Mutating a helical minibinder against Oceanispirochaeta thioredoxin

The binder covers a patch of Oceanispirochaeta thioredoxin made of the end of a helix, the loop after it, and a strand that runs into another loop. This surface mixes aromatic and charged side chains with exposed backbone, and two helices of the 63-residue binder lie against it.

Target: MTDLKDMQEIQDLMSSDGFHLFYLSRPACGVCTAVKEKVLVLLEDFPHIDSYYVNLDLVPEAAGQFSIFTIPAILLYVNGSEYVREARYLSITDLEHQIRRPYELAFNPS

Starting binder: QPSEISEELKEMERNFINIYRNNGGSRRVARLAYRELRRMKKFASEEERELVRAIESTFSALL

The two are predicted to dock like this:
């Protein structure tokens, strides 16, 4: 995951073409560490997804911009549109299913 | 003892209220919060059911 520290950089990536996954967390969130590790393992199956870590202590305005109510939060943007939104009580299995459908259409359309 | 999600429910409600006010009372913000509450509800204990209903009532009034 690439660390993002600037709201303008986040907004630029959010509106760009491709698959952009945002993982939003705070360092003090213990559960967030375990969930981040599971997401990193999951993303090994999706090499065309670029992933980003957003520290909400450093970029607090992102909570309002993304409407983040609990952490960790996971957003997938596909070609400028929000396709996946998961939060603290996410299922990794459900996340995978939500990602796989648009990913396969984009990179294995036959 | 209360389950560990009661503090998270209260924090989620506070974060929602702050974001909702700062976004001019957006129905989208309210709909997203209601969706997240429904997922958290599955982890609520019987003792937390009244808290969940109170938060649901708040969110429903804004939809």
């Amino acid at each position: 995951m690439t660390d993002l520290k600037d709201m303008q950089e986040i907004q630029d990536l959010m509106s760009s073409d491709g698959f952009h996954l945002f993982y939003l967390s705070r360092p003090a969130c213990g559960v967030c560490t375990a969930v981040k590790e599971k997401v990193l393992v999951l993303l090994e199956d999706f090499p065309h997804i670029d992933s980003y870590y957003v520290n909400l202590d450093l970029v607090p305005e992102a909570a309002g911009q993304f409407s983040i109510f609990t952490i960790p939060a996971i957003l997938l943007y596909v070609n400028g549109s929000e396709y996946v939104r998961e939060a603290r009580y996410l299922s990794i299995t459900d996340l995978e299913h939500q990602i796989r459908r648009p990913y396969e259409l984009a990179f294995n359309p036959s | 003892q209360p389950s560990e999600i009661s503090e998270e429910l209260k924090e989620m409600e506070r974060n929602f209220i702050n974001i909702y006010r700062n976004n001019g009372g957006s129905r989208r913000v309210a709909r997203l919060a209601y969706r997240e509450l429904r997922r958290m509800k599955k982890f609520a204990s019987e003792e937390e059911r009244e808290l969940v209903r109170a938060i649901e009532s708040t969110f429903s009034a804004l939809l």

All structures and binding changes here come from computational prediction, and none is measured. Each mutant is made from the running best and compared with it.

Mutant 1. With the starting design as the baseline, Glu7Arg + Met12Phe raises predicted affinity. Position 7, in the first helix, has no steady target contact before or after. Phe12 rests against target Phe69 and Thr70, as methionine did, and its ring may fill that space better, though the pair cannot be separated. Both mutations carry forward.

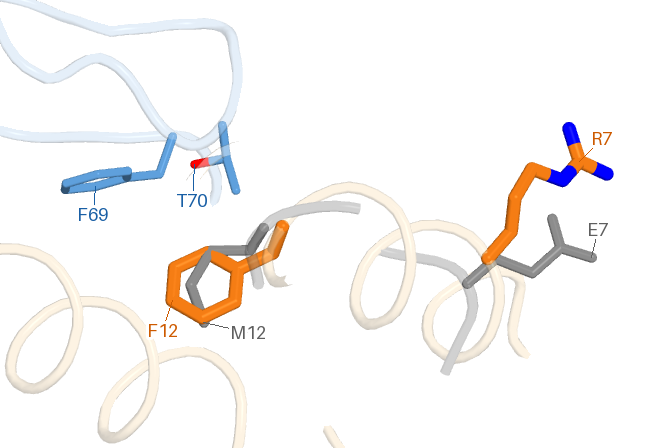
Met12Phe and Glu7Arg with target Phe69 and Thr70, showing old side chains in gray, new ones in orange and target residues in blue. Each close-up shows one of several predicted models, with close polar atoms joined by dashes; a bond that most other predictions lack is treated as absent in the text.

Mutant 2. Given Ile5Leu + Asn23Lys, the binder is expected to bind better. Leu5 keeps isoleucine's contact with target Tyr89. Asn23 only grazes target Gly64, whereas the longer lysine hydrogen-bonds to its backbone, and binder Arg28 picks up a salt bridge to target Glu82. The lysine's reach is a plausible cause, but is not isolated. Both mutations are kept.

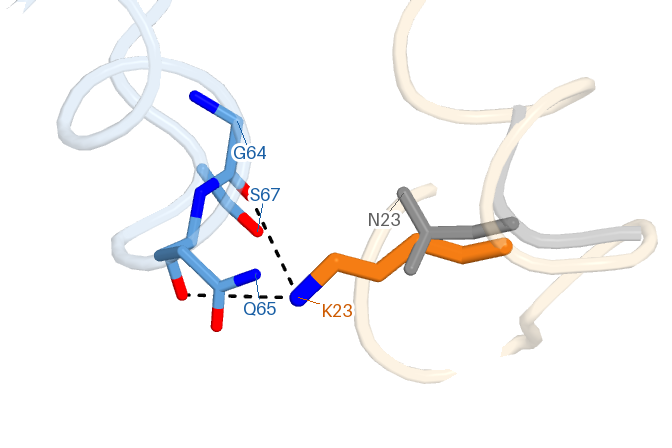
Asn23Lys with target Gly64, Gln65 and Ser67.

Mutant 3. Under Glu13Phe, predicted affinity moves upward. Neither side chain makes steady contact with the target from this first-helix position, so the contacts do not explain the gain. Phe13 joins the running best.

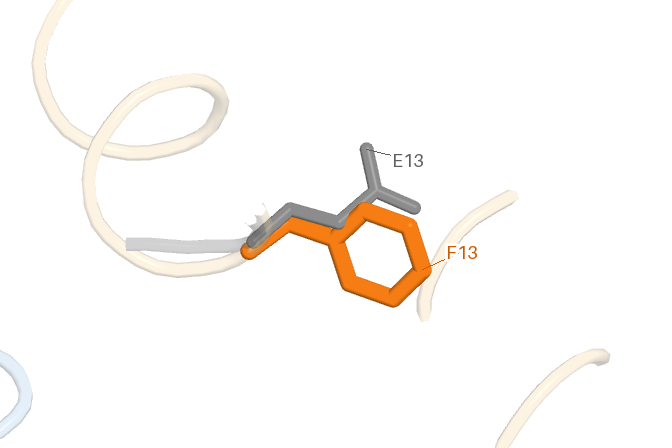
Glu13Phe, with no target residue close enough to draw.

Mutant 4. Status of Ala33Val: predicted affinity greatly diminished. Ala33, in the second helix, sits against target Phe69, and with valine the complex cannot be modelled reliably. The branched side chain probably crowds a space that suits a methyl group. Alanine stays.

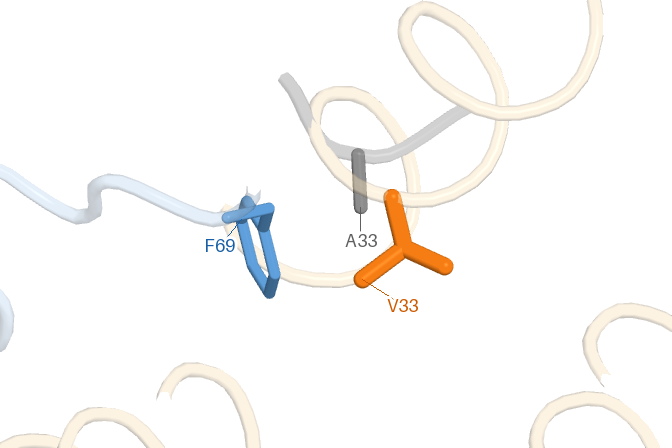
Ala33Val with target Phe69.

Mutant 5. Lys23Val + Met40Leu — predicted call: worse. In the running best, Lys23 hydrogen-bonds to the backbone of target Gly64 and Gln65, which valine's side chain cannot do. Met40 spans target Thr70 and Tyr89, while leucine reaches only Tyr89. Binder Glu36 also loses touch with target Ala87. Either mutation could be responsible, and neither is kept.

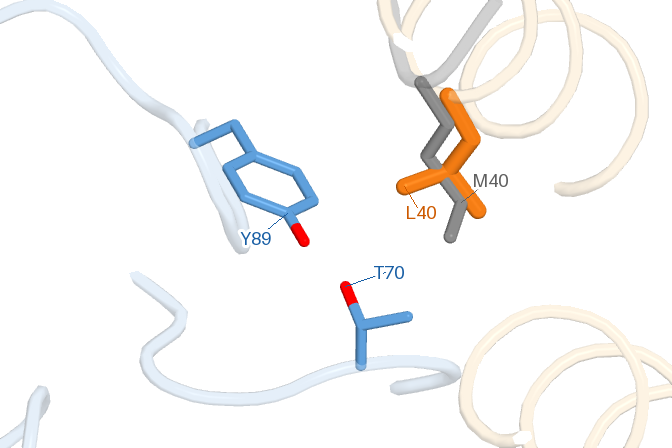
Met40Leu with target Thr70 and Tyr89.

Mutant 6. Against the running best, Phe43His keeps predicted affinity near baseline. Histidine lies against target Tyr89 as phenylalanine does, suggesting that a smaller, more polar ring can serve at this second-helix position. With no gain, Phe43 stays.

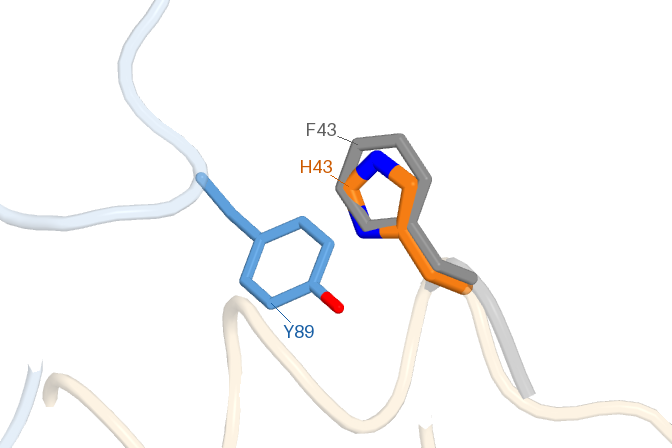
Phe43His with target Tyr89.

Mutant 7. If the binder is given Glu36Asp + Met40Phe, it is predicted to bind worse. Glu36 fits against target Phe69, Thr70 and Ala87 and hydrogen-bonds to the side chain and backbone of Thr70. The shorter aspartate merely brushes these residues. Phe40 retains methionine's contacts with target Thr70 and Tyr89, while binder Arg28 loses its salt bridge. The pair is dropped, with the cause unresolved.

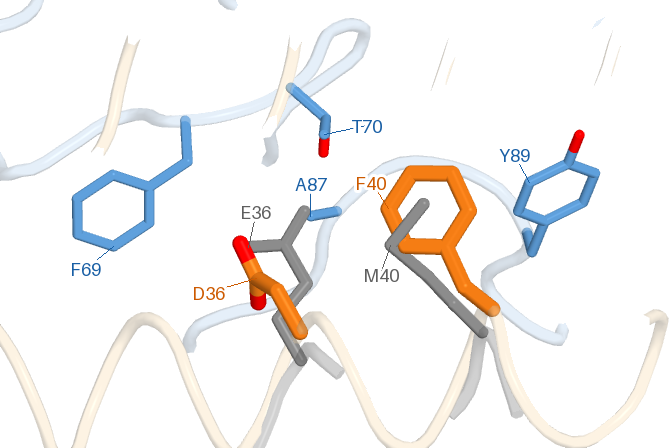
Glu36Asp and Met40Phe with target Phe69, Thr70, Ala87 and Tyr89.

Mutant 8. Under Glu36Asp + Arg39Lys, predicted affinity stays about level. Asp36 again gives up the hydrogen bonds to target Thr70, while Lys39 preserves arginine's salt bridge to target Glu86. Binder Arg35 no longer sits near the like charge of target Arg85, which may offset the loss. The running best is unchanged.

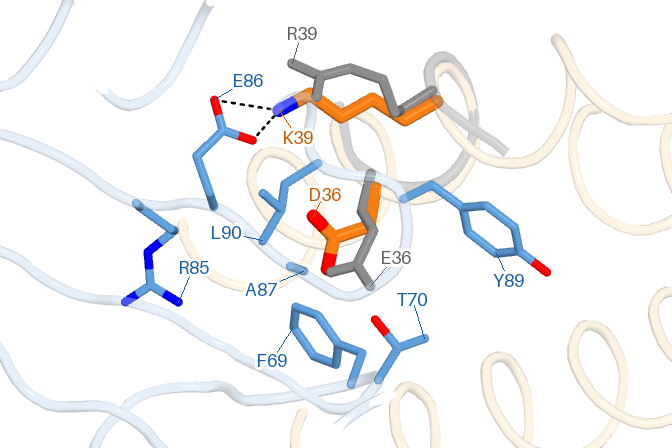
Glu36Asp and Arg39Lys with target residues including Thr70, Arg85 and Glu86.

Mutant 9. Status of Glu8Tyr: predicted affinity sharply diminished. From the first helix, Glu8 forms a salt bridge with target Arg88 and a hydrogen bond with Tyr89. Tyrosine touches both and hydrogen-bonds to Arg88, but offers no negative charge, the likely problem. Binder Arg28 also loses its salt bridge, and Glu36 its bond to the target Thr70 backbone. Glu8 stays.

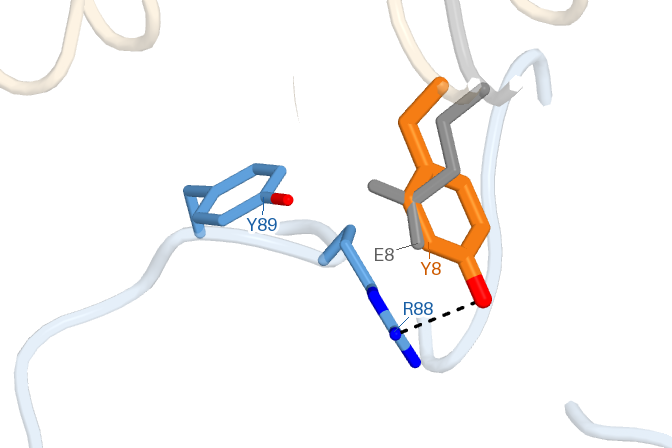
Glu8Tyr with target Arg88 and Tyr89.

Mutant 10. Arg21Lys — predicted call: no real difference. This first-helix position keeps its positive charge and has no steady target contact with either residue, which fits the flat result. Arg21 stays.

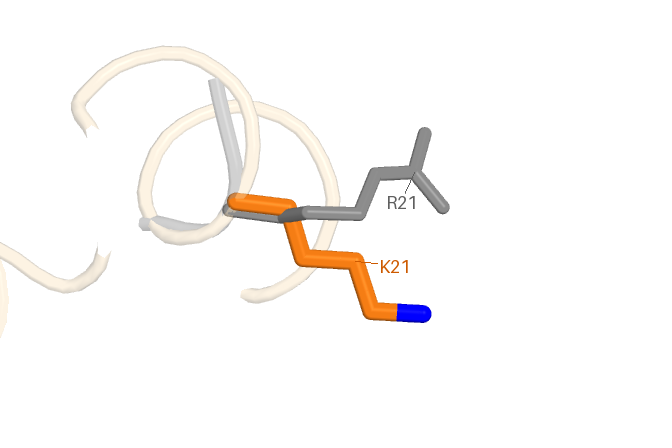
Arg21Lys, with no target residue close enough to draw.

Mutant 11. Relative to the running best, Glu8Tyr + Phe43Trp lowers predicted affinity steeply. Tyr8 lies against target Thr70, Arg88 and Tyr89 without glutamate's polar bonds, and binder Arg28 and Glu36 again lose contacts. Trp43 maintains the contact with Tyr89. Glu8Tyr alone causes a large drop, so this says little about tryptophan beyond its failure to compensate. Neither is kept.

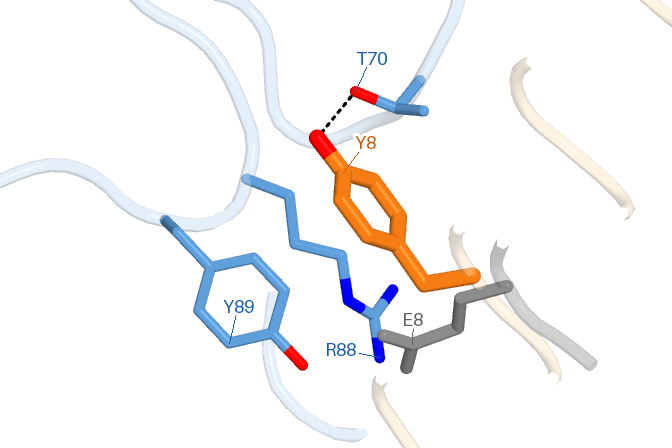
Glu8Tyr with target Thr70, Arg88 and Tyr89.

Mutant 12. With Phe43Asp, the binder is expected to bind worse. Aspartate still touches target Tyr89 and adds a salt bridge to Arg88. However, binder Leu5 loses Tyr89, Glu8 no longer nestles against Arg88, and Glu36 loses its bond to the target Thr70 backbone. Since histidine is tolerated, a ring here may support the neighbouring contacts. Phe43 stays.

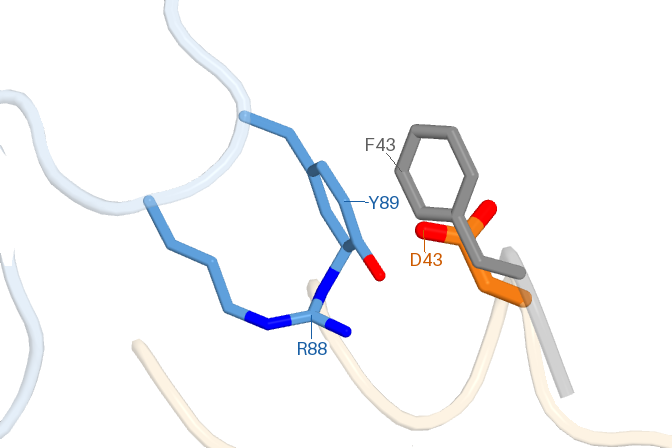
Phe43Asp with target Arg88 and Tyr89.

Mutant 13. Under Glu36Asp + Arg39Tyr, predicted affinity moves downward. Asp36 makes only glancing contact, and Tyr39 trades the salt bridge with target Glu86 for a light touch on Glu86 and Tyr89. Binder Arg35 takes over that bridge, but Asn15 loosens against target Phe69 and Arg28 loses target Glu82. Comparison with mutant 8 suggests that position 39 prefers a positive charge, at least alongside Asp36. The pair is dropped.

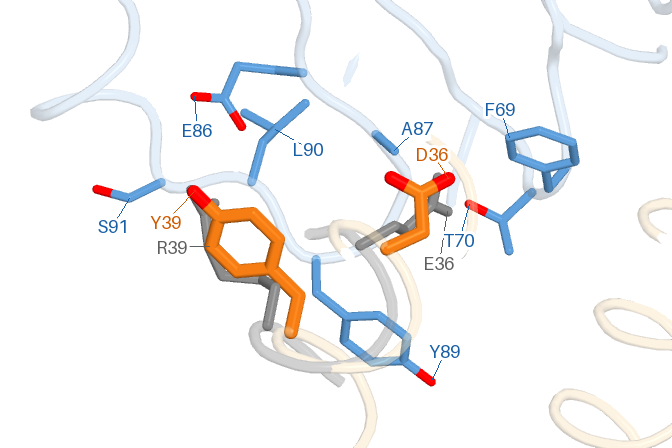
Glu36Asp and Arg39Tyr with target residues including Thr70, Glu86 and Tyr89.

Mutant 14. Status of Glu8Arg: predicted affinity far below the running best. The salt bridge with target Arg88 becomes a meeting of like charges, and the hydrogen bond to Tyr89 disappears. A new bridge from binder Arg39 to target Asp94 does not compensate. As with tyrosine, the missing carboxylate seems decisive. Glu8 stays.

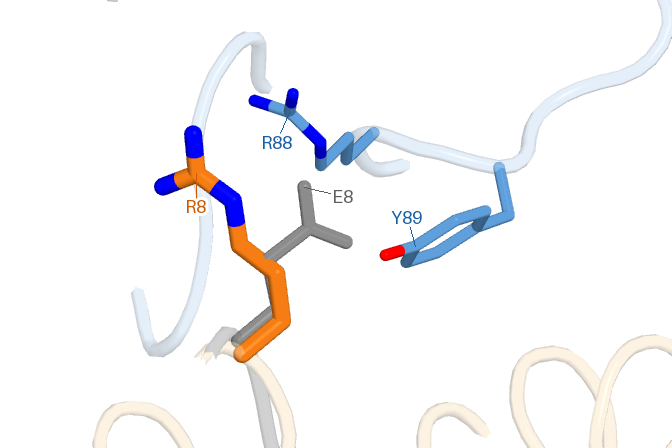
Glu8Arg with target Arg88 and Tyr89.

Mutant 15. Phe12Arg — predicted call: much worse. Phe12 lies against target Phe69 and Thr70, and the arginine mutant yields no dependable binding geometry. Methionine and phenylalanine both fit here, so burying a charge in this largely nonpolar spot is the probable cost. Phe12 stays.

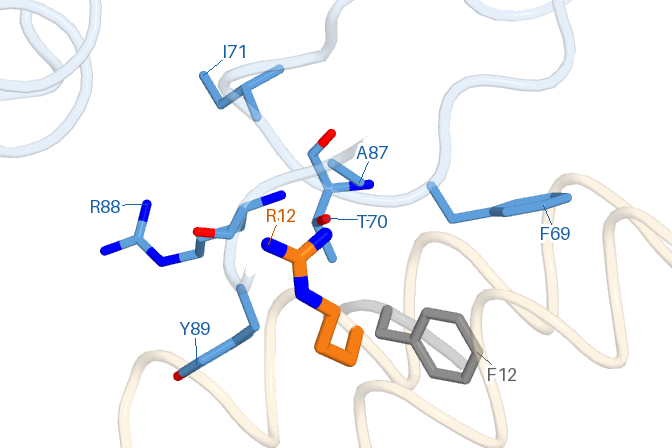
Phe12Arg, laid onto the earlier design's pose, with target residues including Phe69, Thr70 and Tyr89.

Mutant 16. Taking the running best as the baseline, Pro2Glu + Glu36Asp leaves predicted affinity about the same. Position 2, in the binder's opening loop, has no steady target contact either way. Asp36 loses the bonds to target Thr70, and binder Arg28 its salt bridge, while Arg35 again moves clear of target Arg85. Glu36 thus appears less essential than its contacts suggest. Neither mutation is adopted.

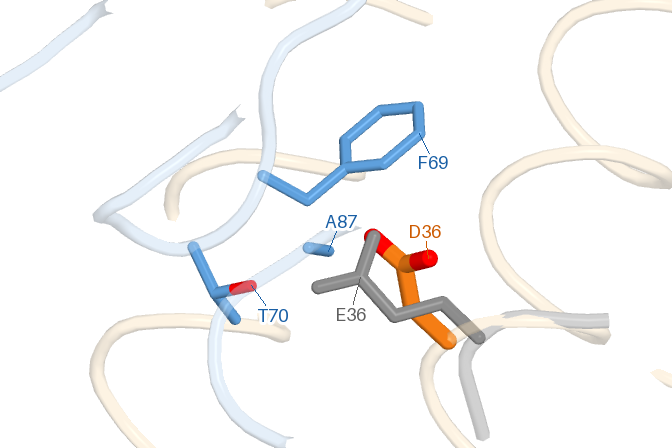
Glu36Asp with target Phe69, Thr70 and Ala87.

Mutant 17. If given Leu5Val + Ile19Asn, the binder is predicted to bind far worse. The shorter Val5 scarcely reaches target Tyr89. Ile19 covers target Gly64, Ser67 and Phe69; asparagine still touches the latter two and hydrogen-bonds to Ser67 and the Gly64 backbone. These bonds may not repay the lost hydrophobic contact, though the mutations' shares are unknown. Both are dropped.

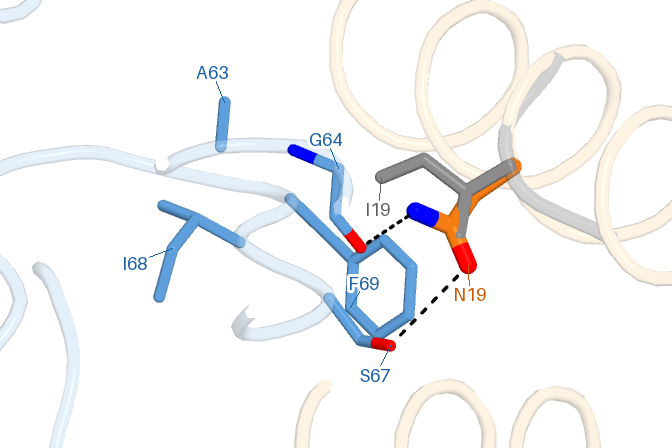
Ile19Asn with target residues including Gly64, Ser67 and Phe69.

The overall best is mutant 3, carrying Ile5Leu + Glu7Arg + Met12Phe + Glu13Phe + Asn23Lys. It has a confidently modelled interface and is predicted to bind far better than the start.

Final binder: QPSELSRELKEFFRNFINIYRNKGGSRRVARLAYRELRRMKKFASEEERELVRAIESTFSALL

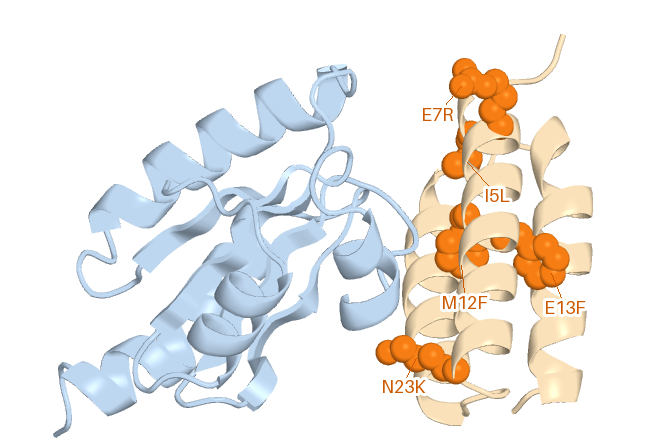
The final complex, with the target in pale blue, the binder in pale orange and side chains that differ from the start as orange spheres.

The predictions favor a close, mostly nonpolar pocket around target Phe69, formed by binder Phe12, Asn15, Phe16, Ile19, Val29, Leu32 and Ala33. Position 12 suits a large hydrophobic side chain and position 33 a very small one. Target Tyr89 appears to want similar cover from Leu5, Met40 and a ring at 43, although the evidence for 5 and 40, as for 19, comes from paired mutations.

Among polar contacts, the clearest preference is for binder Glu8 opposite target Arg88. Paired mutations also point to lysine at 23, reaching the target Gly64 and Gln65 backbone, and a positive charge at 39, facing target Glu86. Glu36 bonds to target Thr70, but aspartate is tolerated in some combinations. Phe13 is favored for reasons the contacts leave open. The predictions argue against removing the negative charge at 8, putting arginine at 12, enlarging 33, or trading hydrophobic contact at 19 or 43 for a new polar bond.